Side-chain changes in a nanobody directed at an acyl carrier protein

The target is an acyl carrier protein from Cognatishimia.

Target sequence: MTDNTSSVATWPEDLEPEKLDQIIAIIAKEGMVDIESVTPGATLESLSIASVDVVSILMAVEEDLGIYVPIDNELAAAKNLSEFIAKIASQGDGESDAGSPAAI

Starting nanobody, numbered sequentially along the chain: EVQLQASGGGLVQAGGSLRLSCAASGSVRSIIYAAWYRQSPGKERELVAKSFREKTTYADSVKGRFTISNDAAKNTVDLQMNSLKPEDTAVYYCNAFILLDTGIGDPAEAVWGQGTQVTVSS

Computed backbone of the complex, before any changes:
Amino acid sequence: MTDNTSSVATWPEDLEPEKLDQIIAIIAKEGMVDIESVTPGATLESLSIASVDVVSILMAVEEDLGIYVPIDNELAAAKNLSEFIAKIASQGDGESDAGSPAAI
Amino acid sequence: EVQLQASGGGLVQAGGSLRLSCAASGSVRSIIYAAWYRQSPGKERELVAKSFREKTTYADSVKGRFTISNDAAKNTVDLQMNSLKPEDTAVYYCNAFILLDTGIGDPAEAVWGQGTQVTVSS
Repeated sequence: MTDNTSSVATWPEDLEPEKLDQIIAIIAKEGMVDIESVTPGATLESLSIASVDVVSILMAVEEDLGIYVPIDNELAAAKNLSEFIAKIASQGDGESDAGSPAAI
Repeated sequence: EVQLQASGGGLVQAGGSLRLSCAASGSVRSIIYAAWYRQSPGKERELVAKSFREKTTYADSVKGRFTISNDAAKNTVDLQMNSLKPEDTAVYYCNAFILLDTGIGDPAEAVWGQGTQVTVSS
């Protein structure tokens, strides 16, 4: 029986899988948690990742991936790791063409 | 609630030096991370230097000329700027991620200081 009674958070769908895996590994390493516990629905709080470790994660993301992520209060208040990773990835995706505005 | 106050800007001739200082005040337990950015007219804000623990990082255009330093006892982050060039002319902003001293957990806030103008004349 594979009953899942609640929606399961998922990773951002528009993120390259290799980059996603690298960020997940960085979170596990810098947050000092098991990589299996780094799930889309996990939170910085549930993993006991302190504010200092958030900075360590962002520094490692910049060093390893070349993505500079400014620290702001919205990033620190991400609801779960899926949202946290999405915010990080959006900083490195600066070359994407701006899509046409939705027709109104 | 915390604030950052940037100071030390001014007018200096090329080849000169300035020291910028960024002081944190309010419910400050410690500065976790600090950075200096700059913005020239018509350009986007760019990172100049950042500091986290014992790691420092500099933009290539300032390496060897600028030094960021953190004074935990004073809750300040300074940027020593030597061998200044006209291209260093900008408004300089400090930014920090500050651990709050509120007595409830250990929350932190990202804060920006007001800009301080640096003008380097030839």

All structures and binding effects described here are computed, not measured, and may be mistaken.

The first candidate changes threonine 56 to arginine and tyrosine 58 to serine in the binder's CDR2 loop, where neither original residue has a steady contact with the target. The pair is predicted to be favorable for binding. The new side chains make no steady contact either, but the binder's framework residue Leu47 now rests against the target's Tyr68. Any benefit is probably indirect, and the candidate becomes the parent sequence, on which further swaps are made.

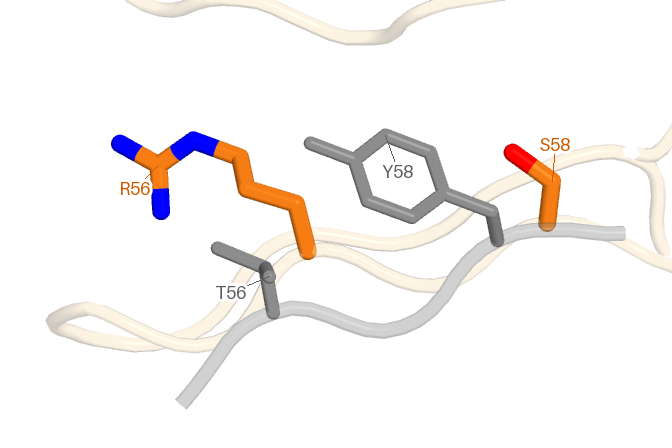
Threonine 56 to arginine and tyrosine 58 to serine, with old side chains gray and new ones orange; target residues, blue in these close-ups, are too distant to appear. In every panel, a dashed line is a polar contact in that particular model; the text follows the consensus of the predictions, so the two can differ.

The second candidate changes phenylalanine 52 to serine in CDR2 and aspartate 106 to leucine in CDR3. Phe52 covers the target's helical residues Val52, Val55, Ser56 and Met59, while Asp106 hydrogen-bonds to the target's Ser51. Given these swaps, the binder will likely bind much worse. No reliable bound arrangement emerges, plausibly because serine is too small to cover the greasy patch and leucine's side chain cannot hydrogen-bond. The parent sequence stays.

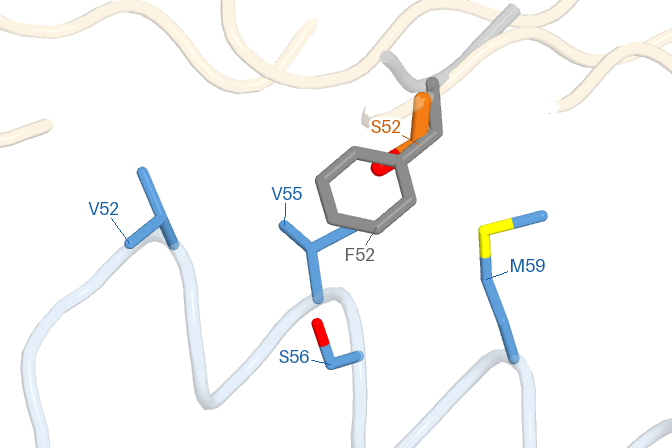
Phenylalanine 52 to serine, beside the target's Val52, Val55, Ser56 and Met59.

Two CDR3 swaps follow, aspartate 106 to glutamine and alanine 108 to proline. Asp106 bonds to the target's Ser51, which Ala108 only grazes. This variant is thought to be far less able to bind and is discarded. Its position on the target is uncertain. Glutamine may be too long to reproduce aspartate's bonding geometry, or proline may distort the loop.

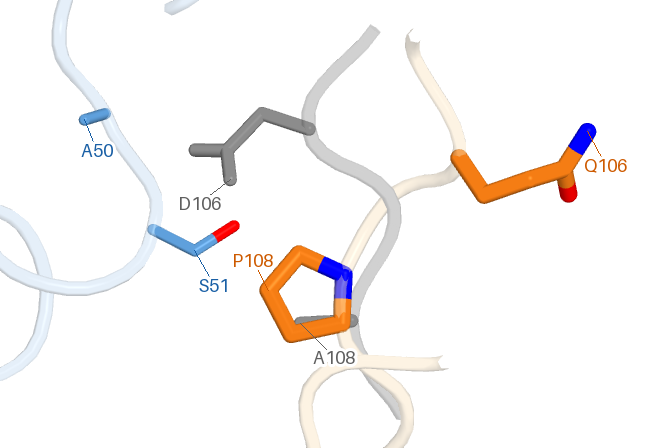
Aspartate 106 to glutamine and alanine 108 to proline, overlaid on the parent's pose near the target's Ala50 and Ser51.

The next candidate changes arginine 53 to lysine in CDR2 and phenylalanine 97 to tyrosine in CDR3. Arg53 brushes the target's Val52, Asp53 and Ser56, and Phe97 lies against its Ser51, Val55, Ile71 and Ala76. With these swaps, the modelled complex seems more tightly bound. Lys53 remains peripheral, and Tyr97 keeps the ring's contacts except that with Ala76. Both swaps preserve the original chemistry, and the contacts do not explain the gain. Both enter the parent sequence.

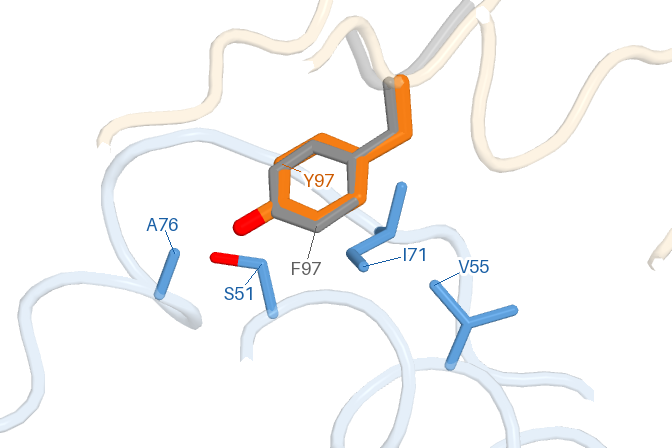
Phenylalanine 97 to tyrosine, among the target's Ser51, Val55, Ile71 and Ala76.

Aspartate 106 to phenylalanine is then combined with alanine 110 to lysine, also in CDR3. Asp106 sits against the target's Ala50 and bonds to Ser51, while Ala110 meets its Ile71 and Asp72 and forms a backbone hydrogen bond with Asn73. Predicted binding is severely impaired, so neither swap is kept. The model cannot place this binder with confidence. Phenylalanine lacks aspartate's polar group, and lysine may be too long for alanine's site despite the acidic residue nearby.

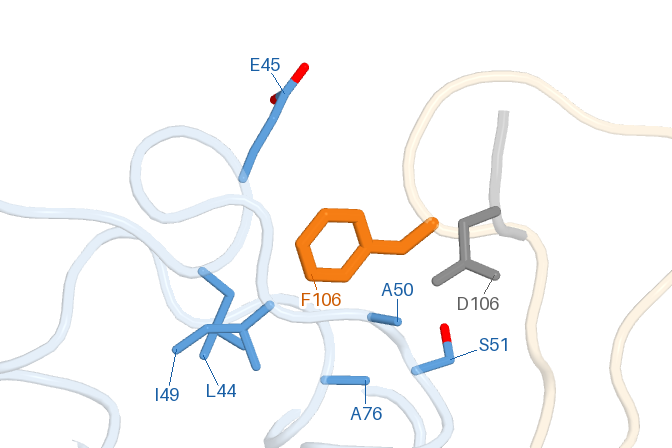
Aspartate 106 to phenylalanine, overlaid on the parent's pose near target residues including Ile49, Ala50 and Ser51.

Another candidate changes phenylalanine 52 to aspartate and alanine 110 to leucine, replacing the ring over the target's Val52-to-Met59 patch and the small residue beside its Ile71 and Asp72. The combination is expected to be strongly unfavorable for binding and is dropped. Asp52 retains Val55 and Met59 but brings its negative charge close to the target's Glu62, probably a repulsive encounter. Leu110 touches Asn73 without the backbone hydrogen bond. Elsewhere, the binder's Tyr33 leaves Val55 and Met59 and its Lys50 leaves Met59. New contacts from Lys50 to the target's Tyr68 and from Asn95 to its Ile71 backbone apparently do not compensate.

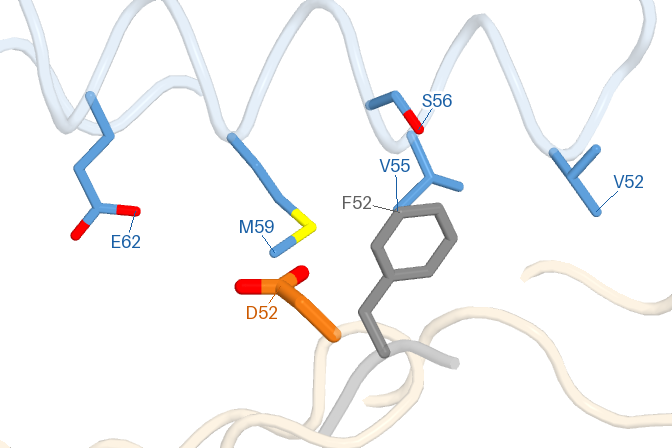
Phenylalanine 52 to aspartate, with the target's Val52, Val55, Ser56, Met59 and Glu62.

Lysine 50 to tyrosine, in CDR2, is paired with tyrosine 97 to arginine. Lys50 lies along the target's Met59 and forms a salt bridge with Glu62, and Tyr97 contacts its Ser51, Val55 and Ile71. A binder given these swaps will likely bind far worse, and the parent sequence stands. No dependable complex is obtained. The likely costs are a lost charge pair and a new charge pressed against a largely nonpolar surface.

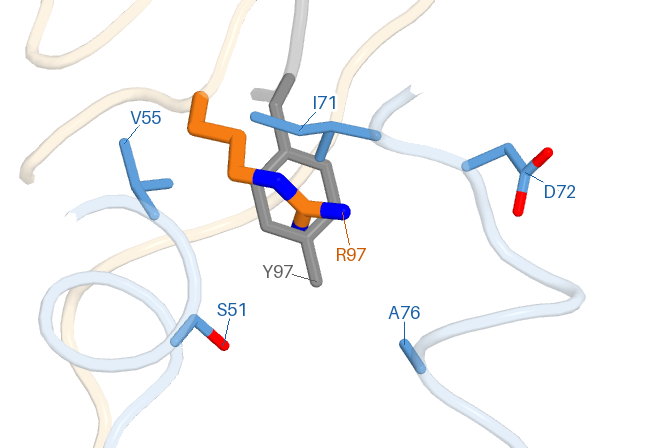
Tyrosine 97 to arginine, with the target's Ser51, Val55, Ile71, Asp72 and Ala76.

Tyrosine 97 to arginine recurs alongside tyrosine 33 to methionine in CDR1. In the parent, Tyr33 rests on the target's Val55 and Met59, and Tyr97 shares Val55. The variant is thought to be much less able to bind and is set aside. Again no convincing pose is found, perhaps because two flexible chains cannot replace two flat rings. Arg97 is common to this candidate and the previous one, which casts suspicion on it without isolating its effect.

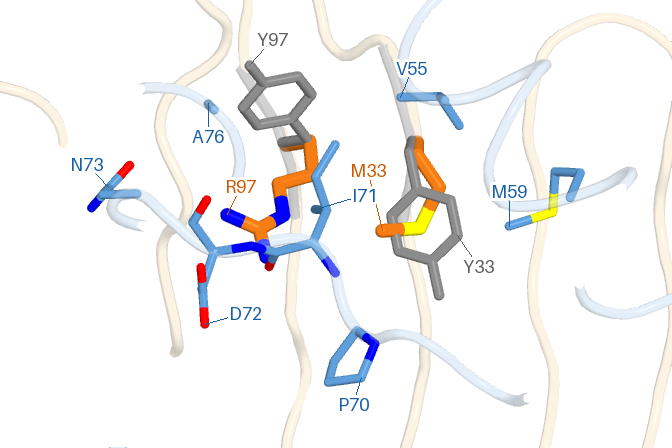
Tyrosine 97 to arginine and tyrosine 33 to methionine, overlaid on the parent's pose near target residues including Val55, Met59 and Ile71.

The following candidate changes alanine 108 to arginine and alanine 110 to proline. Ala108 just reaches the target's Ser51, while Ala110 contacts its Ile71 and Asp72 and bonds to Asn73 through the backbone. With this pair, the predicted complex seems far more loosely bound, and neither swap is retained. The binder has no well-defined placement. Proline restricts the backbone and lacks an amide hydrogen, so it may disrupt the Asn73 bond, although arginine's bulk could also matter.

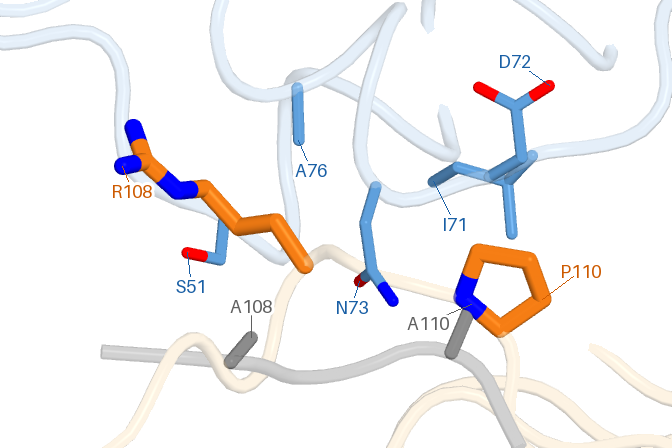
Alanine 110 to proline and alanine 108 to arginine, overlaid on the parent's pose near the target's Ser51, Ile71, Asp72 and Asn73.

Within CDR2, lysine 50 to glycine accompanies phenylalanine 52 to leucine. Both original residues touch the target's Met59, with Lys50 also pairing with Glu62 and Phe52 extending to Val52, Val55 and Ser56. Computed binding is greatly impaired, leaving the parent sequence unchanged. There is no trustworthy pose to inspect. Glycine cannot form the salt bridge, and leucine, though hydrophobic, may cover less of the helix than a ring does.

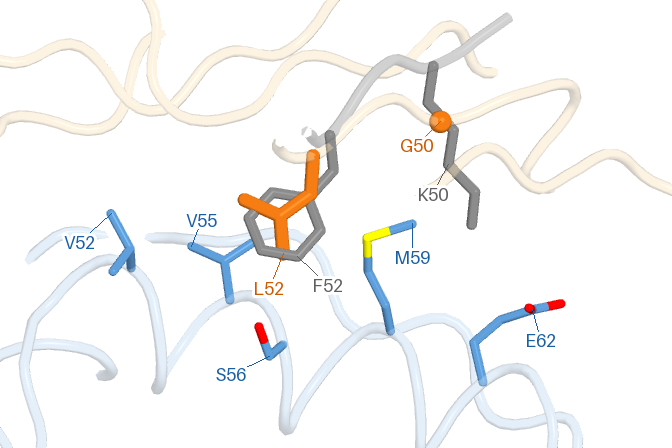
Phenylalanine 52 to leucine and lysine 50 to glycine, with the target's Val52, Val55, Ser56, Met59 and Glu62.

A further candidate changes lysine 50 to tryptophan and lysine 53 to leucine. Lys50 engages the target's Met59 and Glu62, whereas Lys53 only skims its Val52 and Ser56. These swaps are predicted to be highly unfavorable for binding and are not adopted. Trp50 still meets Met59, Leu53 grazes Val52, and the binder's Arg45 gains the target's Ile104, but the salt bridge is gone. This suggests that nonpolar contact at position 50 cannot replace the charge, though the swaps also remove a second positive residue facing an acidic target.

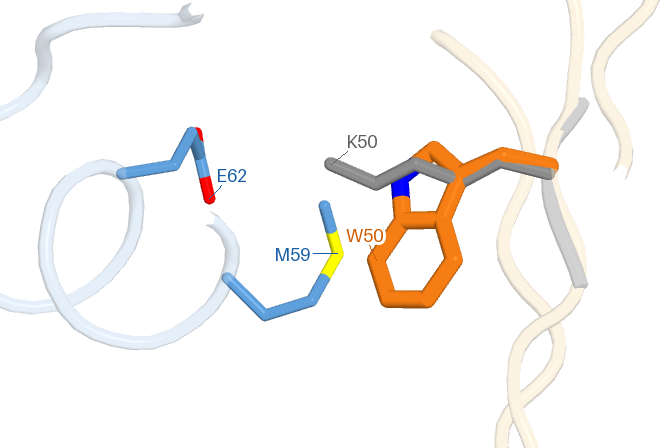
Lysine 50 to tryptophan, beside the target's Met59 and Glu62.

Next come threonine 57 to asparagine in CDR2 and glutamate 109 to serine in CDR3. Thr57 has no steady target contact, and Glu109 lightly touches the target's Asn73. Given this pair, the binder will likely bind the target better. Ser109 remains marginal, but Asn57 now meets the target's C-terminal Ile104, as do the binder's Leu47 and Lys50. Holding this tail may enlarge the interface, and removing a negative charge may also suit the acidic target. Both swaps join the parent sequence.

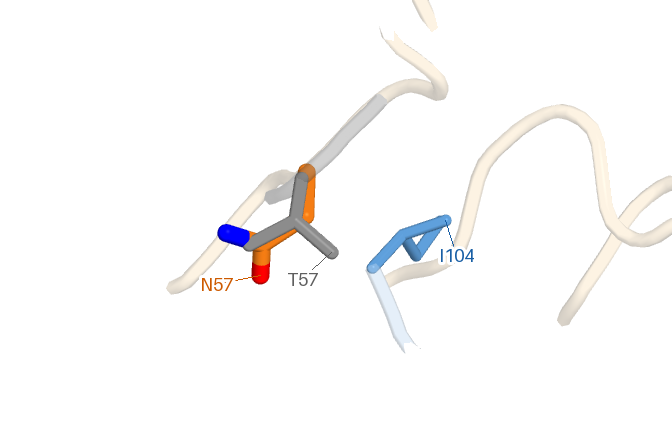
Threonine 57 to asparagine, beside the target's Ile104.

In the binder's own CDR3, isoleucine 104 to glutamate is combined with glycine 105 to proline. Neither original residue touches the target steadily. The variant is thought to be far less able to bind and is not carried forward. It yields no credible pose, and lost direct contacts cannot explain this. Replacing a flexible glycine with proline may misplace the neighboring Asp106, or the added negative charge may be repelled.

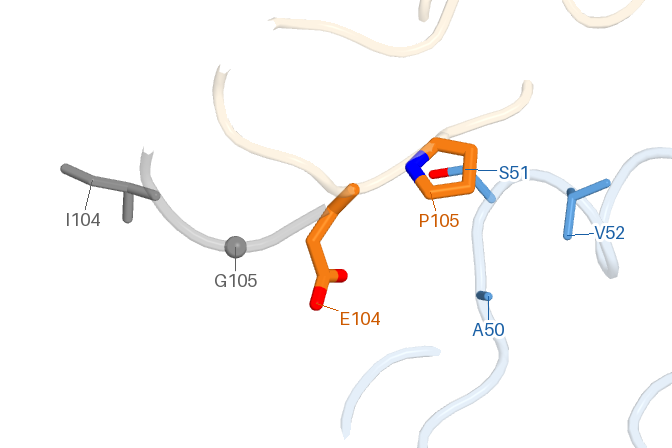
Glycine 105 to proline and isoleucine 104 to glutamate, overlaid on the parent's pose near the target's Ala50, Ser51 and Val52.

Serine 58 to arginine is tested with aspartate 106 to tyrosine. Ser58 brushes the target's Ile104, and Asp106 hydrogen-bonds to its Ser51. With these swaps, the modelled complex seems much more loosely bound, so the parent sequence remains. Tyr106 only grazes Ser51, Arg58 makes no steady contact, and the binder's Leu47, Lys50 and Asn57 all release the target's Ile104. Losing both the hydrogen bonds and the tail probably accounts for the decline.

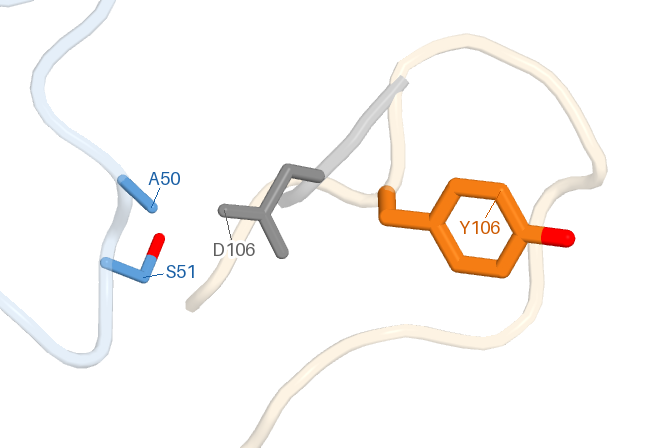
Aspartate 106 to tyrosine, near the target's Ala50 and Ser51.

Serine 58 to tyrosine and tyrosine 97 to phenylalanine restore two starting residues. In the parent, Ser58 is at the edge of the target's Ile104 and Tyr97 lies on its Ser51, Val55 and Ile71. Predicted binding is impaired, and the reversions are not kept. Phe97 regains the target's Ala76, but Tyr58 has no steady contact, and the binder's Leu47 and Asn57 lose Ile104. As with Arg58, a large side chain here may interfere with the tail, although the lost hydroxyl at position 97 could contribute.

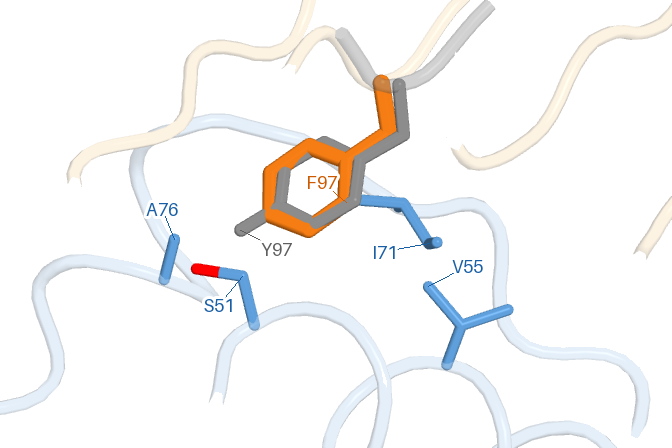
Tyrosine 97 to phenylalanine, among the target's Ser51, Val55, Ile71 and Ala76.

Isoleucine 32 to leucine, in CDR1, is paired with asparagine 57 to tyrosine. Ile32 fits against the target's Ser51, Val52 and Val55, and Asn57 against its Ile104. The pair is expected to be very unfavorable for binding and is discarded. Leu32 no longer reaches Val55. Tyr57 contacts the target's Met59 and hydrogen-bonds to Glu63, but the target's Ile104 loses its contacts with positions 47, 50 and 57. These losses apparently outweigh the new interactions.

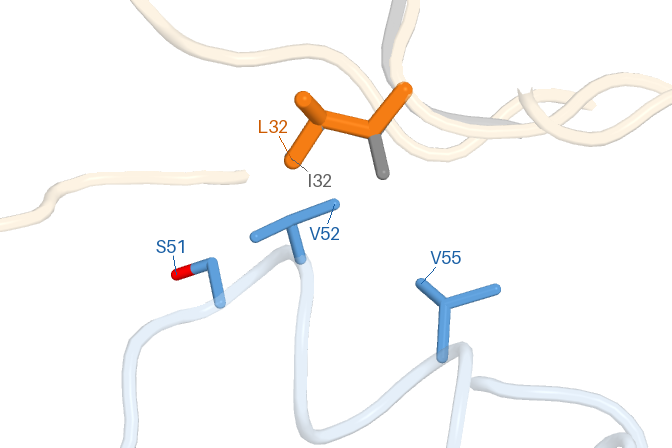
Isoleucine 32 to leucine, with the target's Ser51, Val52 and Val55.

The best design overall is therefore the parent sequence carrying Lys53, Arg56, Asn57, Ser58, Tyr97 and Ser109. It is predicted to bind far better than the starting nanobody, with a confidently modelled interface.

Final sequence: EVQLQASGGGLVQAGGSLRLSCAASGSVRSIIYAAWYRQSPGKERELVAKSFKEKRNSADSVKGRFTISNDAAKNTVDLQMNSLKPEDTAVYYCNAYILLDTGIGDPASAVWGQGTQVTVSS

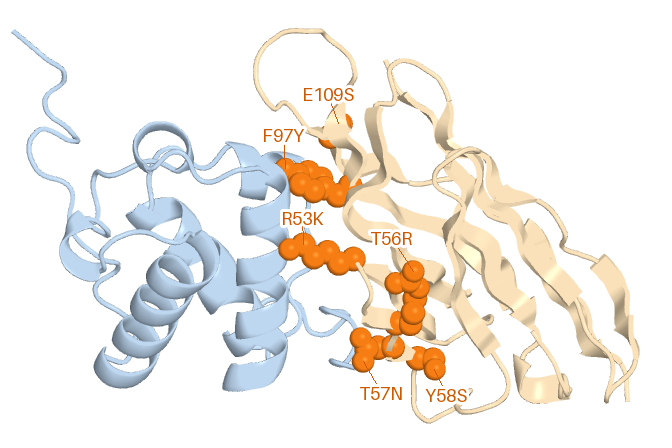
The final complex, with the target pale blue, the binder pale orange and side chains that differ from the start as orange spheres.

For this target, the predictions favor nonpolar cover over the helical surface around Val52, Val55 and Met59 and the adjoining Ile71. The binder supplies it with a branched Ile32 and aromatic rings at positions 33, 52 and 97. Around this patch, the favored polar residues are Lys50 opposite the target's Glu62, Asp106 at its Ser51, and a small Ala110 whose backbone bonds to its Asn73. The binder's Tyr33, Tyr37 and Leu47 engage the target's Tyr68, while Leu47, Lys50 and Asn57 hold its terminal Ile104, an arrangement seen with a small serine at position 58.

The predictions disfavor replacing the central rings with small, flexible or charged side chains, removing Lys50 or Asp106, adding bulk at positions 57, 58 or 110, and placing proline at 105, 108 or 110. Because every candidate changes two residues, these preferences are inferred from pairs. The predicted gains come from conservative or peripheral swaps that leave the central chemistry intact.